Changing a minibinder against a CheW-like protein

The target is a CheW-like domain-containing protein from Desulfofervidus auxilii.

Target sequence: MEEKQHFEETLLKEALSLRKGKIEEEKKTITEMIYFRLGKEYYAIRLKEAREISSRLPVYPVPGTESHILGVTNIRGEIIPVIDLKLRLDLGKTDLNESFYIIVIKAFEEPLAMAVDVVEDIVEVSEILPCDKGLLKGKIQIKEKVIGILDLKRVFYPDEE

Starting binder sequence: NSRRQRIRLEFFVAQLAFFFAISPEISEELRQRLLDLKERFAETGDPAALKEGRRLMSDYLNQ

Predicted structure:
Amino acid sequence: MEEKQHFEETLLKEALSLRKGKIEEEKKTITEMIYFRLGKEYYAIRLKEAREISSRLPVYPVPGTESHILGVTNIRGEIIPVIDLKLRLDLGKTDLNESFYIIVIKAFEEPLAMAVDVVEDIVEVSEILPCDKGLLKGKIQIKEKVIGILDLKRVFYPDEE
Amino acid sequence: NSRRQRIRLEFFVAQLAFFFAISPEISEELRQRLLDLKERFAETGDPAALKEGRRLMSDYLNQ
Repeated sequence: MEEKQHFEETLLKEALSLRKGKIEEEKKTITEMIYFRLGKEYYAIRLKEAREISSRLPVYPVPGTESHILGVTNIRGEIIPVIDLKLRLDLGKTDLNESFYIIVIKAFEEPLAMAVDVVEDIVEVSEILPCDKGLLKGKIQIKEKVIGILDLKRVFYPDEE
Repeated sequence: NSRRQRIRLEFFVAQLAFFFAISPEISEELRQRLLDLKERFAETGDPAALKEGRRLMSDYLNQ
């Protein structure tokens, strides 16, 4: 059903290798996206924004933090805050006692991560439709799936009123 | 004083709270140094303070 261990590193490495191998063939705007699920909804980020993916990292709650901070995880001495993306999108709350994935982000100077229910796949897309609503900066259509592309700045650094 | 500065401080405070909880035997010097870096960022917004704090915690955990 799922190969979480192989999914974490193999998928990312394979996507990067394929991207390098296509240089001489064509000039086109191909964007590599990793998409994932929160409940019944699909979201994505650019593959280059992800540092690593894991379903095996413990997340430790830290009392007194804002509700959207699920906790922290320790990766080889690097303490990384993890946000609850489901909560951030008003889709419920991540249950630390159930299965979830952590996506570590490399789009910012500081190390940050987000928890998602399931990481689905890496896809190559040539068309990104406009969407600038809420925490989204675009969307993609894959067959019958509509996948919202997250604006990570808005996700991790929410505006105040 | 900015919204972004405050949010970055909250992330750093979460990192410190966890670090202190799992590292009860750190020297008082290291503890105070980390707290000084927190205050420096809170007062100045200098990202170098956060970077140094993360480095000190990582170095300790990997010794």

All structures and binding effects described here are computed predictions, not measurements.

F18L: keep or toss? Toss; predicted binding is far worse than for the starting design, our initial running best. On the binder's first helix, F18 rests against target Y60, V72 and I79. Leucine reaches all of these and T73 as well, so the list of neighbours hardly explains the drop. A flat aromatic ring may simply fill this hydrophobic patch better.

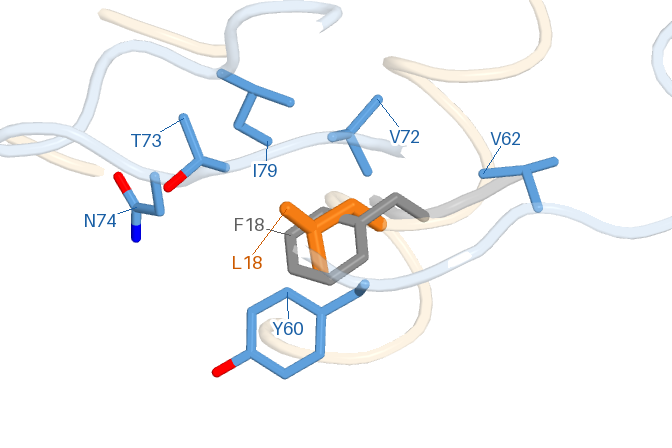
F18L beside target Y60, V72 and I79, with the old side chain in gray, the new one in orange and target residues in blue. Here and below, any dashes link polar atoms that lie close in one sampled model; the discussion ignores those that don't recur across predictions.

Is the I22T variant better, worse or the same as the running best? Worse, by prediction. Binder I22, a turn beyond F18, only grazes target N74, and the smaller, more polar threonine makes no lasting contact. Binder M57 gains a contact with target I79, but that apparently does not compensate.

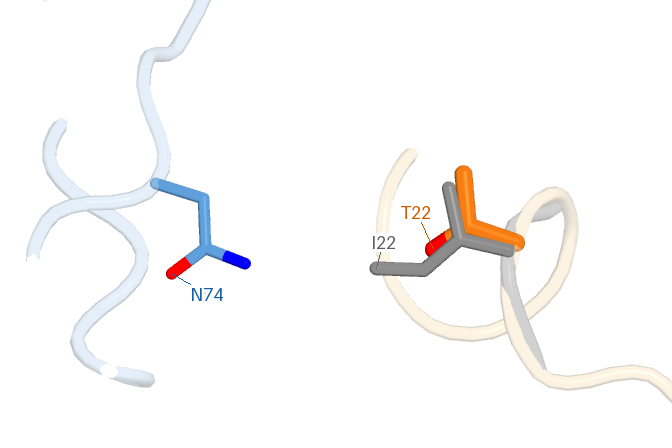
I22T and target N74.

True or false: E10F changes binding very little. False; modelled binding deteriorates. E10, on the first helix, lies close to target E66, an awkward pairing of negative charges. Phenylalanine removes that pairing and touches target G64, T65, E66 and I69, while binder R8 loses some contact with target E110. Perhaps a large hydrophobic ring is ill suited to this partly polar loop, despite the added contacts.

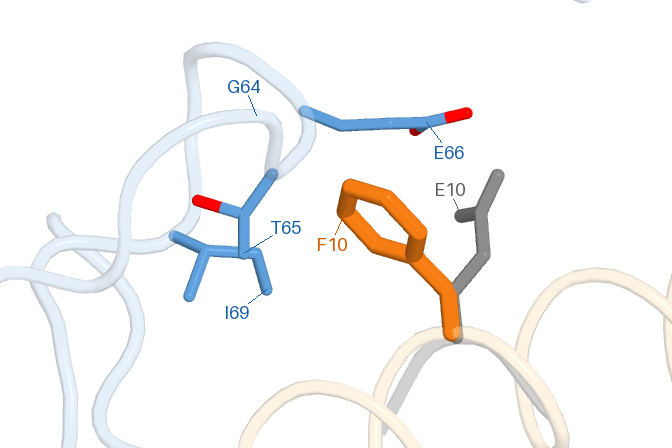
E10F with target G64, T65, E66 and I69.

Does Q15F compromise binding relative to the running best? Yes, severely in the prediction. Binder Q15 sits in the middle of the interface, lying against target I79 and P81 and hydrogen bonding to the backbone of I79. With phenylalanine, the complex cannot be modelled reliably. The ring cannot form that hydrogen bond and may also be too bulky.

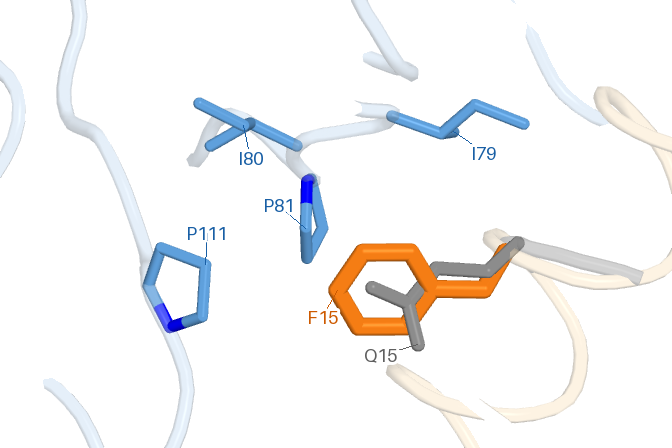
Q15F near target I79, P81 and P111.

Is R8K favourable or unfavourable for binding? Neither; it is predicted to be about neutral, and R8 stays. This first-helix arginine forms salt bridges with target E109 and E110 and leans on target Y157. Lysine keeps the positive charge but retains only the Y157 contact. The salt bridges seem to add little, as is common when water competes for charged groups.

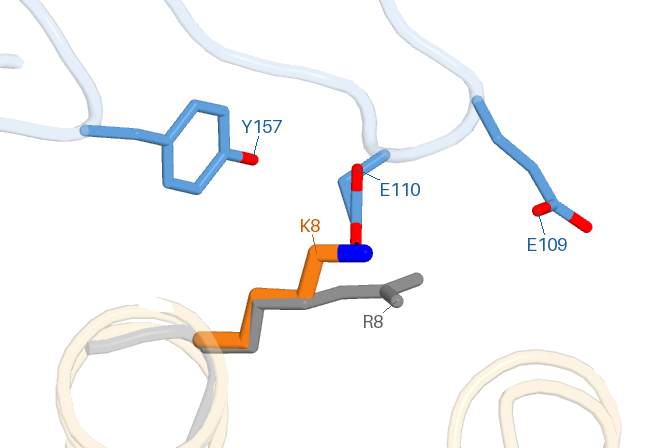
R8K with target E109, E110 and Y157.

What is the expected outcome of F18V? Binding is likely to be greatly impaired. Valine still touches target Y60 and V72 but falls short of I79, and a new salt bridge from binder R4 to target E160 does not rescue it. As with leucine, a smaller aliphatic side chain seems a poor substitute for the ring. Valine is also less comfortable in a helix.

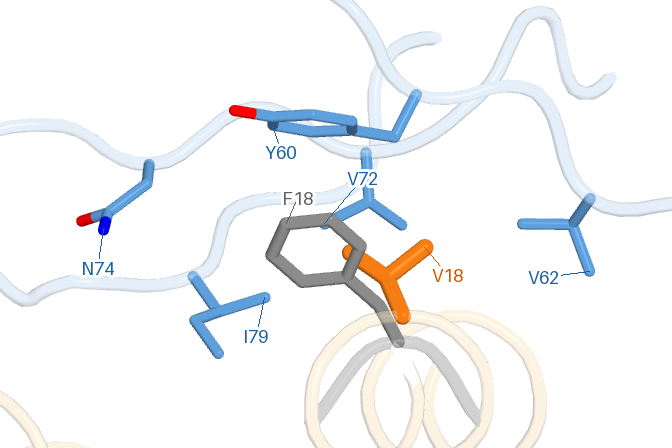
F18V with target Y60, V72 and I79.

R3V: keep or toss? Either would do, since predicted binding is about the same; the running best keeps R3. Near the binder's N-terminus, this arginine meets target D159 and E160 and hydrogen bonds to the E160 backbone. Valine merely brushes target P158. These contacts with the target's acidic tail appear dispensable, perhaps because chain ends tend to be mobile.

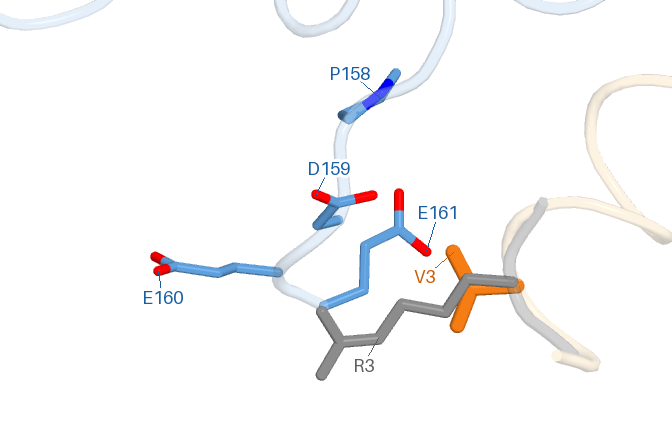
R3V beside target P158, D159, E160 and E161.

How does the F18S variant compare with the running best: better, worse or the same? Far worse, according to the prediction. Small, polar serine replaces the binder's ring against target Y60, V72 and I79, and no dependable binding arrangement emerges. This fits the idea that the patch needs broad hydrophobic cover.

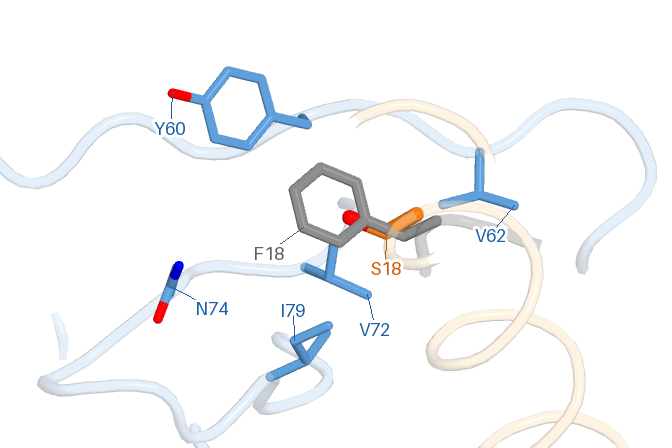
F18S near target Y60, V72 and I79.

True or false: L61E makes little difference to binding. False; predicted binding deteriorates sharply. From the binder's third helix, L61 presses against target G77 and I79. The glutamate variant cannot be placed on the target with any certainty. Burying a charge against a glycine and an isoleucine, with no opposite charge to pair with, would plausibly be costly.

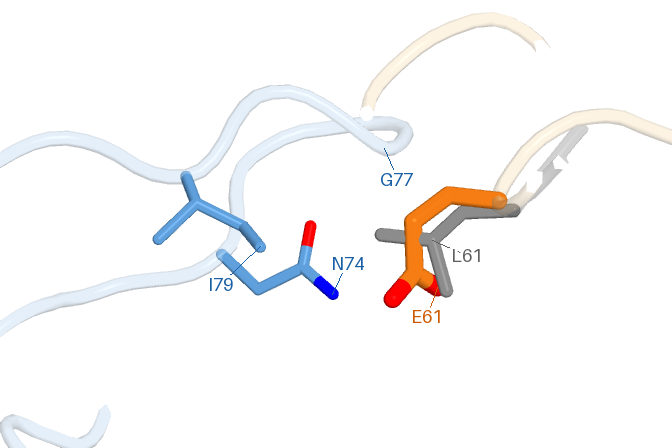
L61E with target N74, G77 and I79.

Does I22H compromise binding? No, it is a predicted improvement and becomes the running best. Where binder I22 skimmed target N74, histidine settles against target Y60, possibly extending the aromatic contact made by binder F18. Binder A14 also meets target V62, and binder M57 meets target I79. Both of those contacts have appeared in poorer variants, so reaching Y60 is the likelier explanation.

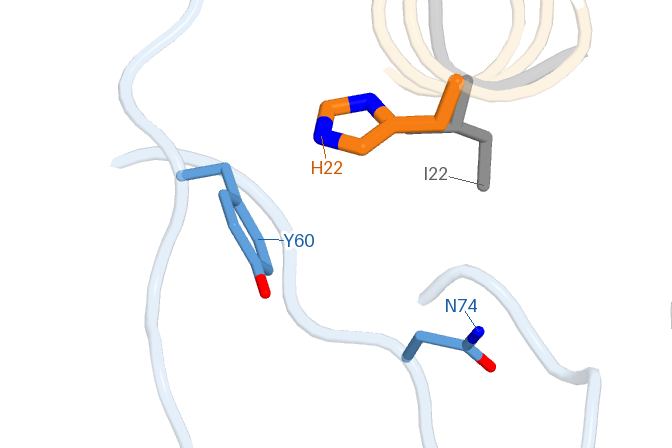
I22H with target Y60 and N74.

Is F11M favourable or unfavourable against the running best, which now carries H22? Strongly unfavourable in the model. F11 projects from the first helix into a hydrophobic pocket formed by target I69, P81, I83, L112 and Y157. Methionine keeps P81 and L112 and picks up S67, but loses I69, I83 and Y157. Binder I7 and E10 also meet target S67, suggesting a shifted helix. The slender, flexible side chain probably cannot fill the pocket as a ring does.

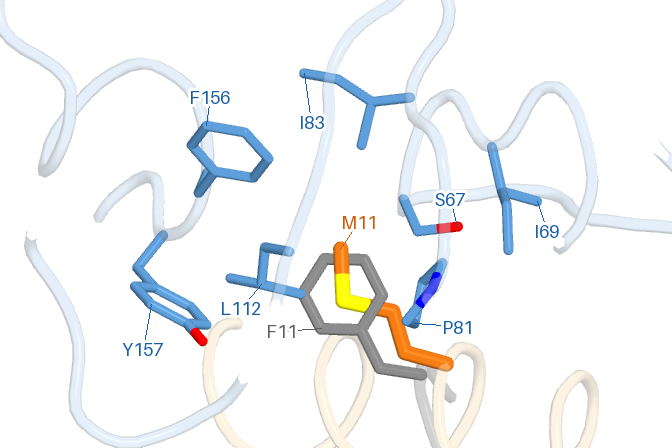
F11M among target S67, I69, P81, I83, L112 and Y157.

What should we expect from S58E? Binding is likely to be impaired relative to the running best. On the third helix, S58 hydrogen bonds to the backbone of target G77. Glutamate still touches G77 but loses the bond, probably because it has no hydroxyl to donate one. New links from binder R3 and R6 to target E160 do not make up the difference.

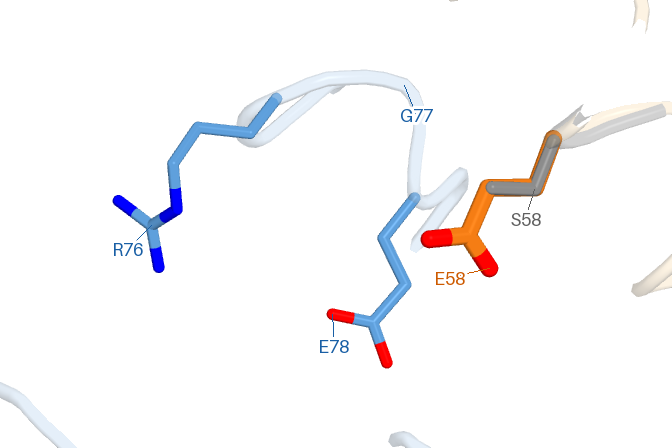
S58E beside target R76, G77 and E78.

F18L, this time with H22 in place: keep or toss? Toss; predicted binding again worsens greatly. In the running best, binder F18 contacts target N74 along with Y60, V72 and I79. With leucine, the modelled complex is too uncertain to interpret. The nearby histidine ring evidently cannot stand in for the phenylalanine.

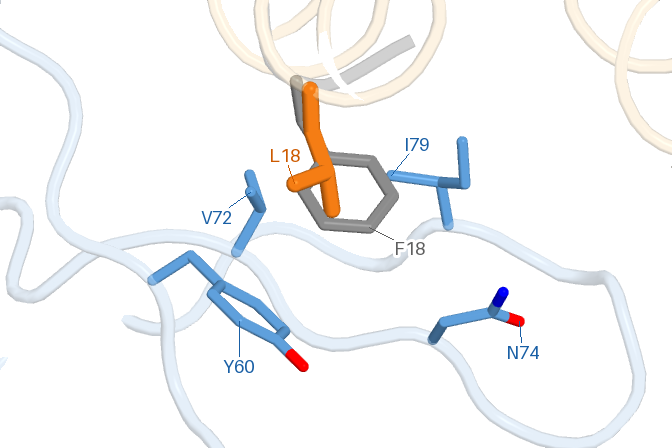
F18L with target Y60, V72, N74 and I79.

Is the F11Y variant better, worse or the same? Better, by prediction, and it joins I22H in the running best. Tyrosine preserves the binder ring's contacts with target I69, P81, I83, L112 and Y157, and adds a hydrogen bond to the backbone of target F156. The gain probably comes from giving the new hydroxyl a partner while keeping the hydrophobic fit that methionine lost.

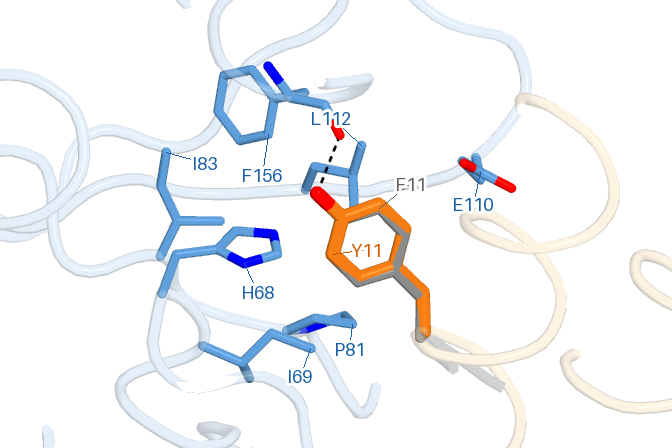
F11Y among target I69, P81, I83, L112 and F156.

True or false: E10K changes binding very little. True in the prediction, so E10 stays. Lysine on the binder still touches target E66 and removes the like-charge pairing, but forms no salt bridge. Since neither lysine nor phenylalanine helps here, that repulsion is probably a minor cost.

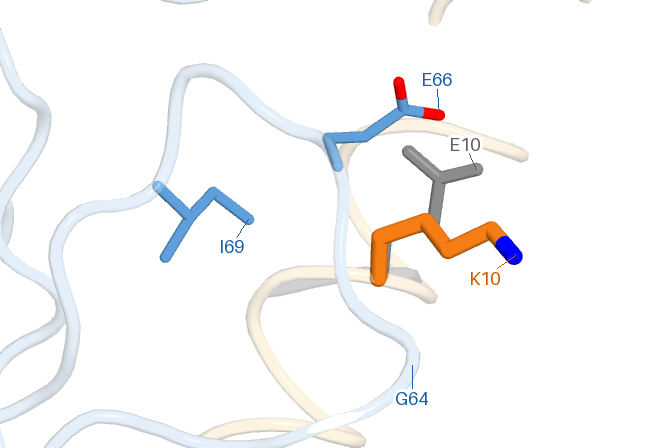
E10K with target G64, E66 and I69.

Does A14F compromise binding relative to the running best? Yes, it is predicted to weaken it. Binder A14, a turn from Y11, makes only light contact with target V62, T65 and V72. Phenylalanine lies against target V62 and I69, but binder Y11 loses its contact with target I83. The added bulk may nudge the tyrosine out of its best position, and alanine is retained.

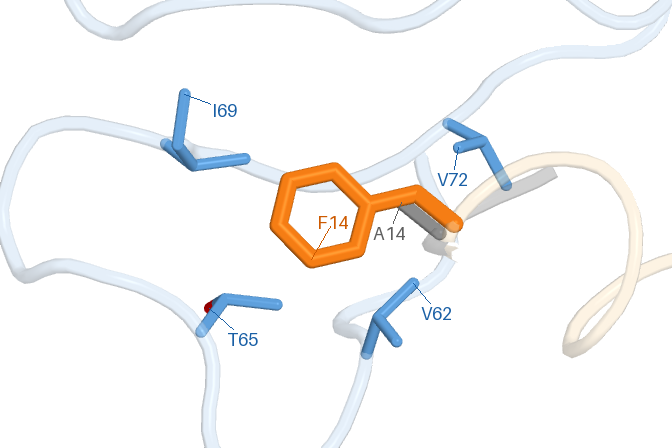
A14F with target V62, T65, I69 and V72.

The best design overall carries F11Y+I22H. It is predicted to bind far better than the starting design, and its interface is modelled with confidence.

Final binder sequence: NSRRQRIRLEYFVAQLAFFFAHSPEISEELRQRLLDLKERFAETGDPAALKEGRRLMSDYLNQ

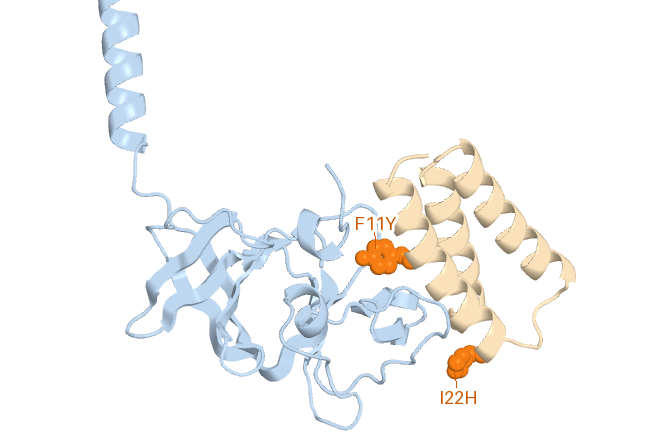
The whole final complex, with the target in pale blue, the binder in pale orange and the changed side chains, Y11 and H22, as orange spheres.

The predictions favour an interface built around aromatic rings on the binder's first helix. Position 11 does best with tyrosine, which fills the pocket of target I69, P81, I83, L112 and Y157 and bonds to the F156 backbone. Position 18 needs phenylalanine, among the residues tried, to cover target Y60, V72 and I79, and histidine at 22 adds contact with Y60. Around these, the models favour binder Q15 and S58 for hydrogen bonds to the backbone of target I79 and G77, and hydrophobic L61 against the same stretch.

They argue against non-aromatic replacements at binder positions 11 and 18, bulky rings at 10, 14 and 15, threonine at 22, and glutamate at 58 or 61. Charge pairing at positions 3, 8 and 10 seems to matter much less than a close hydrophobic fit supported by hydrogen bonds to the target's backbone.